# Mutating a nanobody against a RecA-dependent nuclease

The target was the recombination enhancement RecA-dependent nuclease from Pseudomonadota.

Target sequence: MSKAARNHMDKVAQLPCVICLYKLGVETRPVHVHHDTVPADDFAVAALCPEHHQGSTGVHGLHRRAFKAMWRLTDTDLLAMTNRAIAEGR

Starting nanobody: QVQLQESGGGLVQAGGSLRLSCAASGSTSSILPMGWYRQAPGKEREFVAAILRDGSTNYADSVKGRFTISRDNAKNTVYLQMNSLKPEDTAVYYCAVLVYRGTIKLYWGQGTQVTVSS

Structure prediction before any mutation:
């Protein structure tokens, strides 16, 4: 992992969960750094709390169609929300 | 700390309607989205509908246009109006709520059986 990738992932790790923040209006920490692409890219990562990462309402706990239906979010949306949180100083 | 009580399940003929209720009690001030999942025999539990604190609603494609989720915030109760029921809607329906107290936790009801006969 490059120094730039490590710095990026460390920054993402300090963010609140982007689902909690932008869909629920609450700040939750700490987050997991979720790799959003296959193959994994250390810059394609999203900040998700344990529930939204692996819980029953989360990206790994729901079938892909169900996650999109519940949250109206795609993998691209999670990356954009994470980048938005960084840009907003969250 | 949150208890959920579902009601309204039962046996109904295809084309019929049922209304499910789920009342939350306990430490309810931190409830965020409320929703419904269902599980048919031999299948994985699947998302049905959710209502967020801001009132926005989301539905699985298989129920959209037939089911309506709503809630009464004063009673901490969520409802699922199920119309035009089909045999494939037969399942145990579970109420679920996400509760925020610094972190997020999901609470489940015990489930209520819905059986749709042809």
């Amino acid at each position: 992992m490059s120094k730039a990738a490590r710095n990026h992932m460390d920054k993402v790790a300090q963010l609140p969960c982007v689902i909690c923040l932008y869909k629920l209006g609450v700040e939750t920490r700490p987050v997991h750094v979720h790799h959003d692409t296959v193959p994994a890219d250390d810059f394609a990562v999203a900040a998700l709390c344990p529930e939204h990462h692996q819980g029953s309402t989360g990206v790994h706990g729901l079938h892909r169609r169900a996650f999109k239906a519940m949250w109206r979010l795609t993998d691209t949306d999670l990356l954009a929300m994470t980048n938005r949180a960084i840009a907003e100083g969250r | 700390q949150v208890q959920l009580q579902e009601s309204g399940g039962g046996l109904v003929q295809a084309g019929g309607s049922l209304r499910l209720s789920c009342a939350a009690s306990g430490s309810t001030s931190s409830i965020l989205p409320m929703g419904w999942y269902r599980q048919a025999p031999g299948k994985e539990r699947e998302f049905v509908a959710a209502i967020l604190r801001d009132g926005s609603t989301n539905y699985a494609d298989s129920v959209k246009g037939r089911f309506t989720i709503s809630r009464d915030n004063a009673k901490n109760t969520v409802y699922l109006q199920m119309n035009s029921l089909k045999p494939e809607d037969t399942a145990v329906y579970y109420c679920a709520v996400l509760v925020y107290r610094g972190t997020i936790k999901l609470y489940w009801g015990q489930g209520t059986q819905v059986t749709v006969s042809s």

All structures and binding changes here were computed predictions, not measurements. Residues are numbered sequentially along each chain, without an antibody scheme.

The starting nanobody used all three CDR loops and part of its framework. In CDR1, L32 and P33 rested on target L24. In CDR2, N58 hydrogen-bonded to target R72 and the backbone of target M70. CDR3 laid L98 against target E51, T57 and W71, Y100 along target V26 to T28, and I104 against target C20 and E51. Framework F47 covered target A69 and M70, while framework D61 formed a salt bridge with target R65. Each variant was built on the best design so far, the incumbent, and compared with it.

Variant 1. L52V shortened a CDR2 leucine that grazed target K23, L24 and W71. Predicted affinity was far lower, and the mutation was dropped. The nanobody could no longer be placed reliably, a larger effect than the leucine's faint contacts explained.

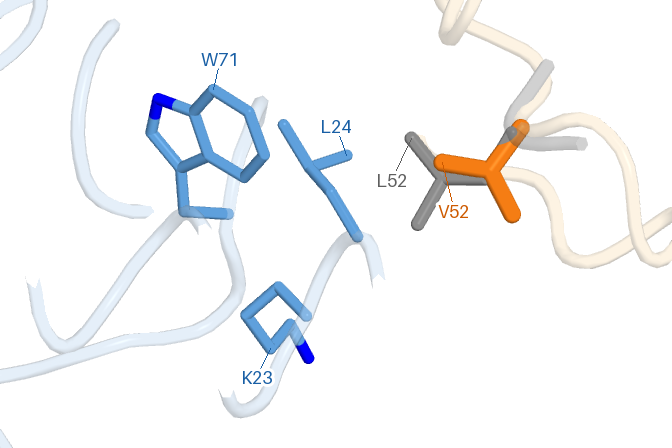
L52V is shown with the old side chain in gray, the new one in orange, and target K23, L24 and W71 in blue. The close-ups each come from a single predicted structure, whose polar contacts are dashed; a bond that most other predictions lack is treated as absent in the text.

Variant 2. S56E put an acid in place of a CDR2 serine that had no consistent partner. The variant was predicted to bind better and became the incumbent. E56 formed a salt bridge with target K23, suggesting that glutamate supplied both the reach and the complementary charge that serine lacked.

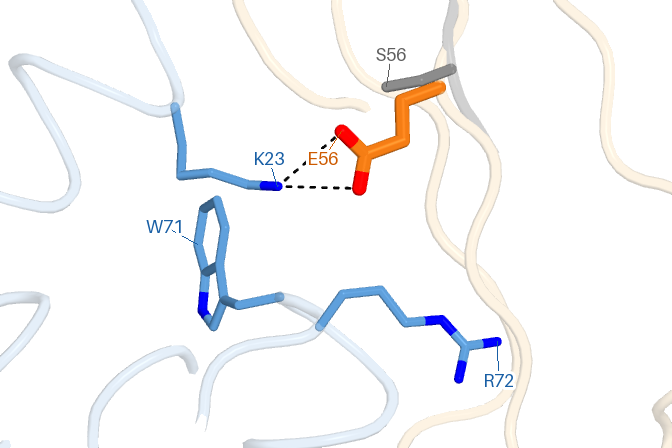
S56E is shown beside target K23, W71 and R72.

Variant 3. R53N+N58S+I104F changed an arginine that brushed target L24, the asparagine bonded to target M70 and R72, and the isoleucine on target C20 and E51. It scored far below the incumbent and was discarded. No dependable binding pose emerged, so the loss could not be traced to any one mutation.

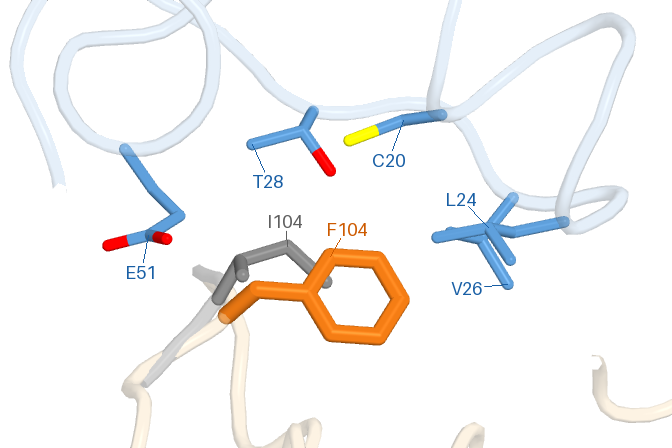
I104F appears with target C20, L24, V26, T28 and E51.

Variant 4. L52V+R53K altered CDR2 neighbors that lightly touched target K23 and L24, respectively. This was a poorer predicted binder and was not kept. K53 lay against target K23 and L24, while V52 only skimmed target W71. Together with variant 1, this suggested that valine was too short for position 52.

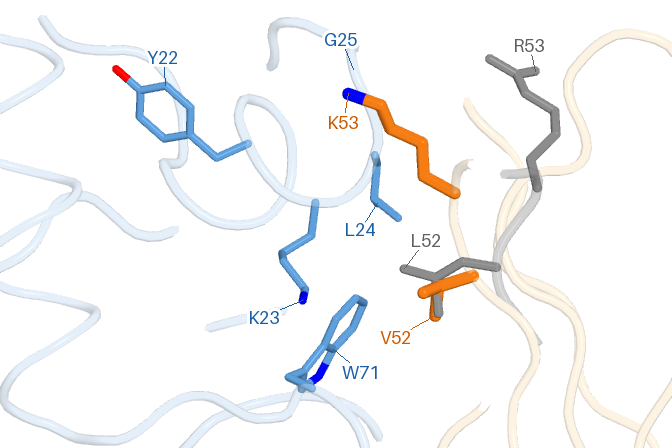
L52V+R53K is drawn near target K23, L24 and W71.

Variant 5. L32V+P33A+L52I trimmed two CDR1 residues on target L24, the first also touching target V26, and reshaped the leucine near target K23. Predicted affinity was higher, and all three mutations joined S56E in the incumbent. V32 stayed on target L24, A33 nearly left it, and I52 settled against target L24 and W71. Binder Y100 also gained packing against target E27. Firmer hydrophobic contact at position 52 may have helped, though no mutation was isolated.

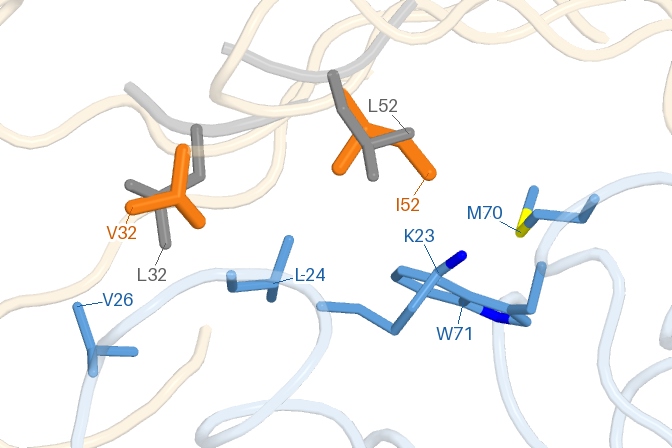
L32V+L52I is shown with target K23, L24, V26 and W71.

Variant 6. Y100G removed a CDR3 tyrosine that lay on target V26 and E27 and hydrogen-bonded to the latter's backbone. Predicted affinity was about the same, so the incumbent stayed. G100 scarcely reached target V26, but binder G102 gained a backbone-to-backbone hydrogen bond with target R29, and I104 met target C49. These contacts may have offset the missing ring.

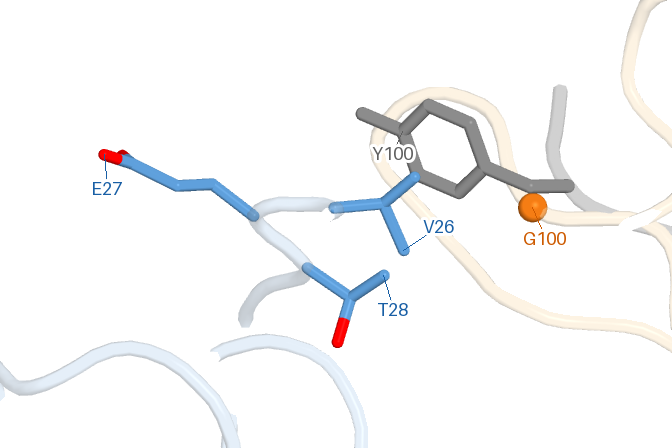
Y100G appears beside target V26, E27 and T28.

Variant 7. N58Q+L98Q lengthened the asparagine bonded to target M70 and R72 and replaced the leucine on target E51, T57 and W71 with a polar residue. The pair was predicted to bind much worse and was rejected. Q58 kept its packing but lost both hydrogen bonds, and binder E56 and T57 lost contacts with target R72. Q98 gained a hydrogen bond to target H52. Either a displaced amide at 58 or polarity beside the target's tryptophan could have been costly.

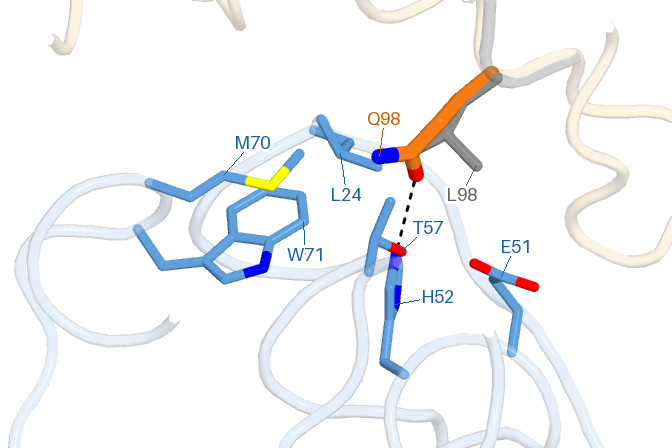
L98Q is drawn among target E51, H52, T57 and W71.

Variant 8. R53Y+G102Y+I104R replaced an arginine loosely touching target K23 to V26, a glycine grazing target E27 and T28, and the isoleucine on target C20 and E51. A far poorer predicted binder resulted, and the incumbent stood. There was no trustworthy pose to inspect, though burying a charge where isoleucine had packed was one plausible cause.

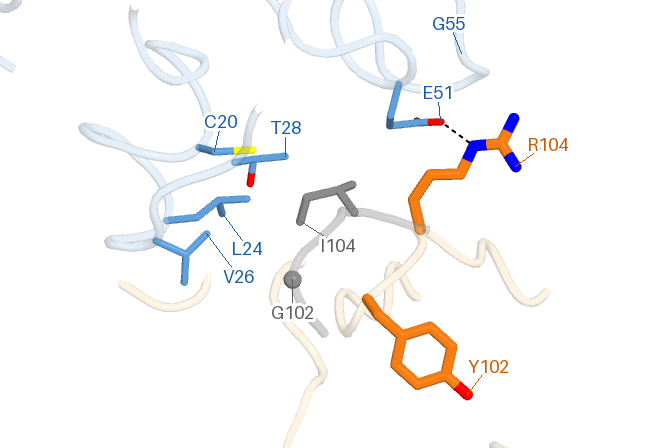
G102Y+I104R is shown with target C20, V26, T28 and E51.

Variant 9. A33F+I52L enlarged an alanine that hardly reached target L24 and restored leucine where isoleucine had rested on target L24 and W71. The variant scored above the incumbent and replaced it. F33 packed against target T57, M70 and W71, L52 met target K23 and W71, and I104 added target T28. The phenyl ring probably filled space beside the methionine and tryptophan, both good partners for an aromatic group, although it was not tested alone.

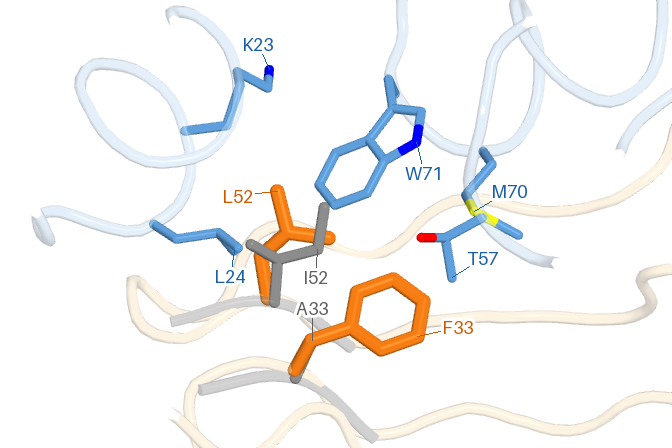
A33F+I52L appears with target K23, L24, T57, M70 and W71.

Variant 10. N58L+Y59T+L98I changed the asparagine bonded to target M70 and R72, a tyrosine skimming target A69, and the leucine on target E51, T57 and W71. Predicted affinity was much lower, and none was retained. The complex had no convincing pose. Leucine's side chain cannot hydrogen-bond, and isoleucine branches closer to the backbone, so either might have disturbed the fit.

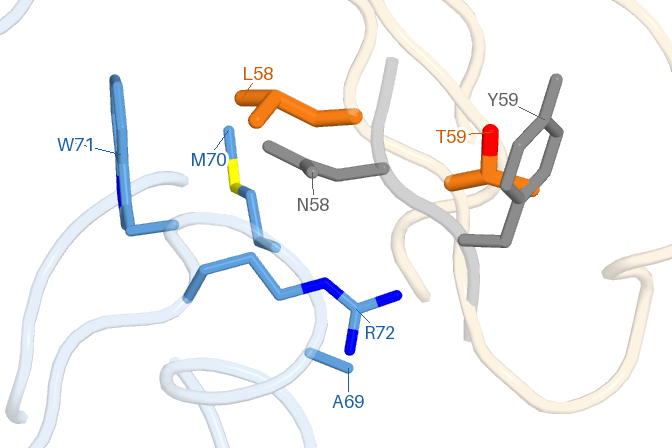
N58L+Y59T is drawn beside target A69, M70, W71 and R72.

Variant 11. N58P+I104A replaced the hydrogen-bonding partner of target M70 and R72 and shortened the isoleucine on target C20, T28 and E51. It scored far below the incumbent and was set aside. P58 kept only packing against target M70, A104 made just glancing contacts, and binder F47 lost target A69. Loosening two separate parts of the interface probably contributed.

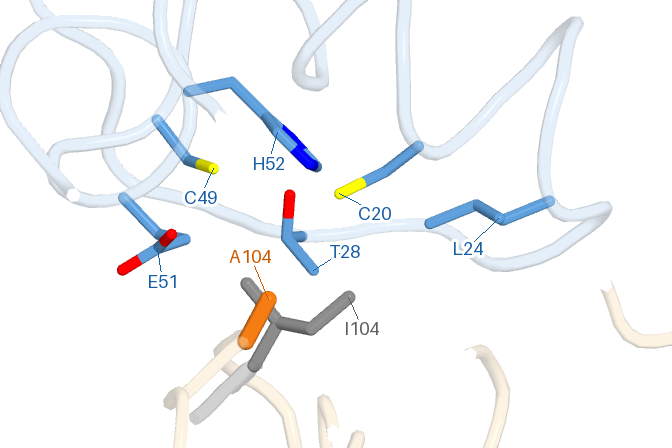
I104A is shown among target C20, T28, C49 and E51.

Variant 12. F33Y+N58H+Y100W altered the ring on target T57, M70 and W71, the asparagine on target M70 and R72, and the tyrosine along target V26 to T28. The variant was predicted to bind far worse and was dropped. Y33 traded target T57 for L24, H58 kept the bond to target M70 but not to R72, and W100 bonded to target T28 instead of E27. Binder Y37 and R53 also lost hydrogen bonds, suggesting that the larger side chains had shifted the interface.

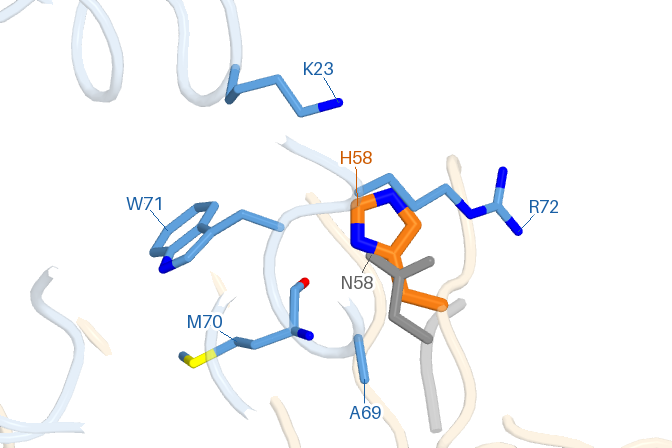
N58H appears with target A69, M70, W71 and R72.

Variant 13. N58S+G102R shortened the asparagine bonded to target M70 and R72 and replaced the glycine near target E27 and T28. It scored about level with the incumbent, which remained. S58 lost target R72 but still packed against target M70 and bonded to its backbone, while R102 found no lasting partner. A small polar residue thus seemed adequate at 58, hinting that variant 3 had suffered from its other mutations or its different background.

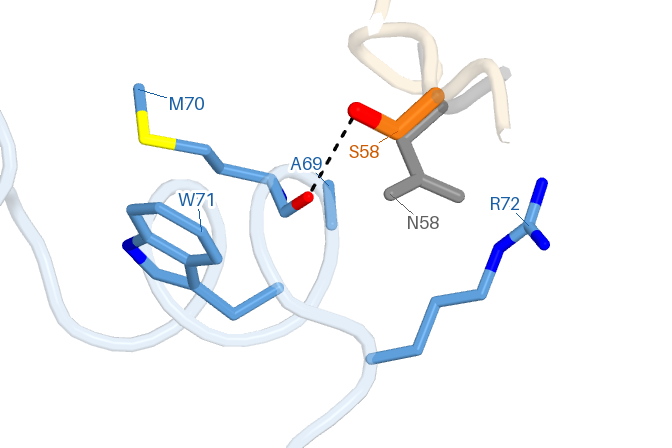
N58S is drawn near target A69, M70, W71 and R72.

Variant 14. G102A added a methyl group to the glycine that brushed target E27 and T28. Predicted binding was essentially unchanged, and glycine was kept. A102 only grazed target E27, consistent with a position at the rim of the interface.

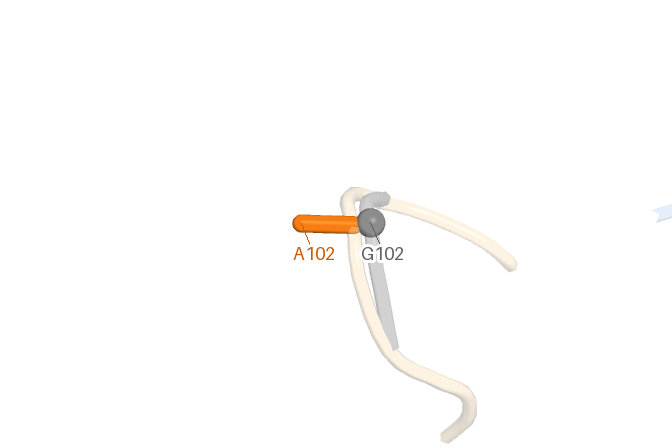
G102A is shown with no target residue close enough to draw.

Variant 15. R53Q+L106M changed an arginine bonded to the backbone of target L24 and a leucine resting on target T57. The result was a comparable predicted binder and was not adopted. Q53 lost the hydrogen bond, M106 lay against target S56, and binder L98 lost target W71. Both positions appeared to tolerate these swaps, unless opposing effects had cancelled.

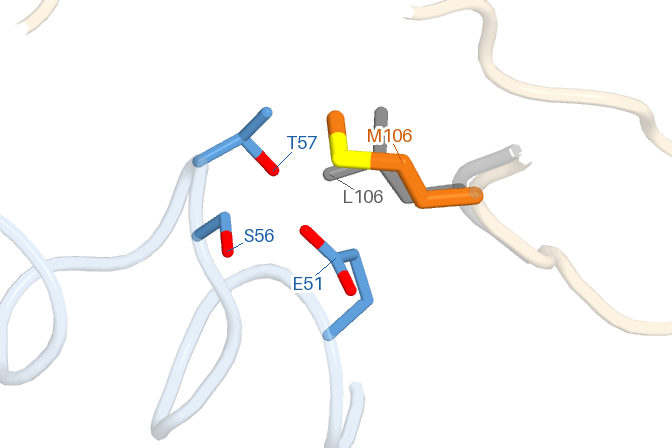
L106M appears beside target E51, S56 and T57.

Variant 16. L98Y+Y100K+G102R replaced the leucine on target E51, T57 and W71, the tyrosine along target V26 to T28, and the glycine near target E27 and T28. Predicted affinity was far lower, so the incumbent held. Y98 hydrogen-bonded to target H52 and T57, but binder F33 lost target T57 and W71. K100 kept the backbone bond to target E27, and R102 brushed target R29. Since positions 100 and 102 had tolerated changes before, crowding of F33 by Y98 seemed the likeliest explanation.

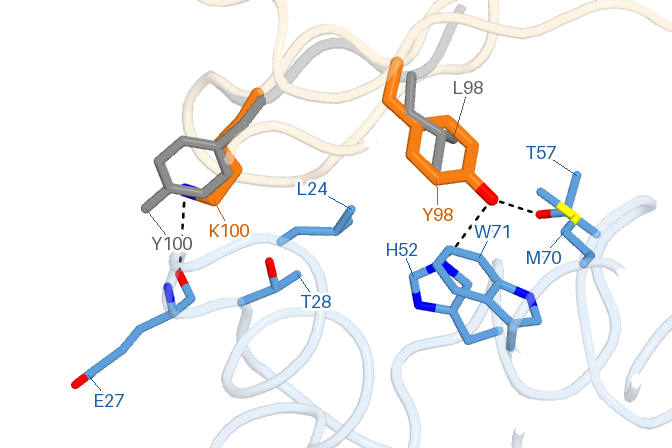
L98Y+Y100K is drawn with target E27, T28, H52, T57 and W71.

Variant 17. F33P+N58G+I104M changed the ring on target T57, M70 and W71, the asparagine bonded to target M70 and R72, and the isoleucine on target C20, T28 and E51. This much poorer predicted binder was discarded. P33 sat on target L24, G58 merely skimmed target A69, and M104 met target C20, L24 and E51. Binder L52 also lost its packing. Stripping contacts from target M70 to R72 probably outweighed the few gained elsewhere.

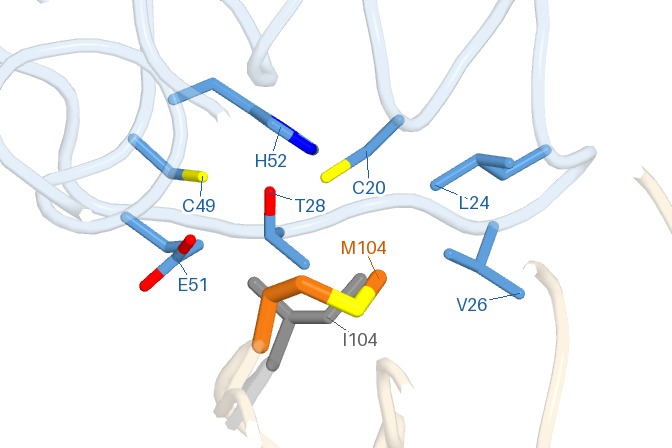
I104M is shown among target C20, L24, T28 and E51.

Variant 18. V32I+L52G enlarged the valine on target L24 and removed the side chain lying on target K23 and W71. It was predicted to bind far worse and was not kept. No reliable pose was found, but the result fitted the earlier suggestion that position 52 needed more hydrophobic bulk than valine offered.

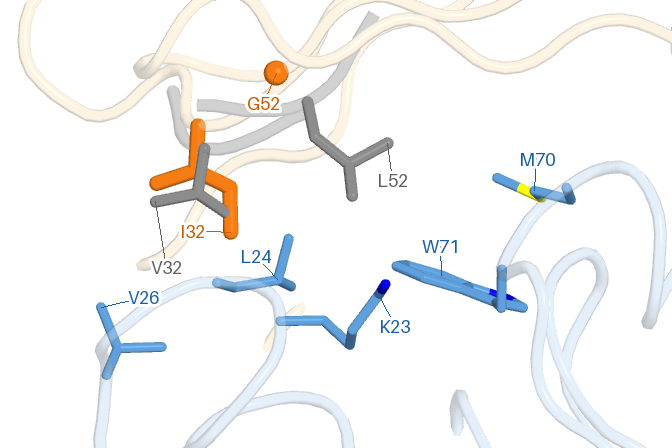
V32I+L52G appears with target K23, L24, V26 and W71.

The best design overall was variant 9, which carried L32V+P33F+S56E relative to the start. It was predicted to bind far better than the starting nanobody, with a confidently modelled interface.

Final sequence: QVQLQESGGGLVQAGGSLRLSCAASGSTSSIVFMGWYRQAPGKEREFVAAILRDGETNYADSVKGRFTISRDNAKNTVYLQMNSLKPEDTAVYYCAVLVYRGTIKLYWGQGTQVTVSS

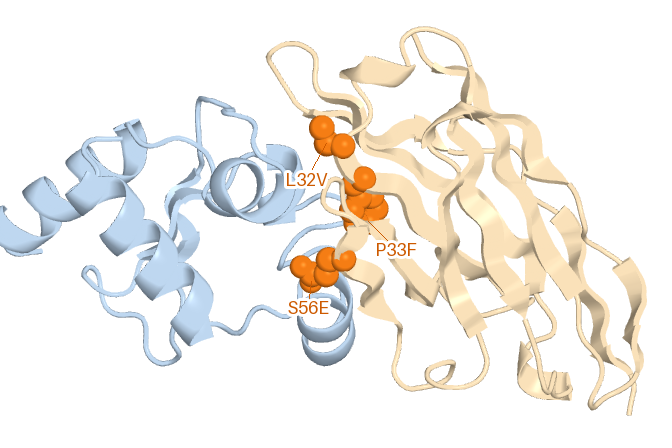
The final complex is shown with the target in pale blue, the binder in pale orange, and side chains that differ from the start as orange spheres.

For this target, the predictions favored hydrophobic packing around target M70 and W71, bordered by polar contacts. The binder's F33, L52 and L98 supplied that packing, supported by framework Y37 and F47, while V32 covered target L24. Glutamate at binder position 56, the only improvement isolated by a single mutation, paired with target K23 and R72 in the final model. Position 58 suited a small hydrogen-bonding residue, asparagine or serine, facing the backbone of target M70. Position 104 suited isoleucine against target C20, T28 and E51. Binder positions 53, 100, 102 and 106 allowed some variation.

The predictions disfavored valine or glycine at binder position 52 and larger residues, proline or glycine at 58. They also disfavored every tested replacement of F33, L98 or I104. Except for L52V, these warnings came from combined mutations, so each one's individual cost remained uncertain.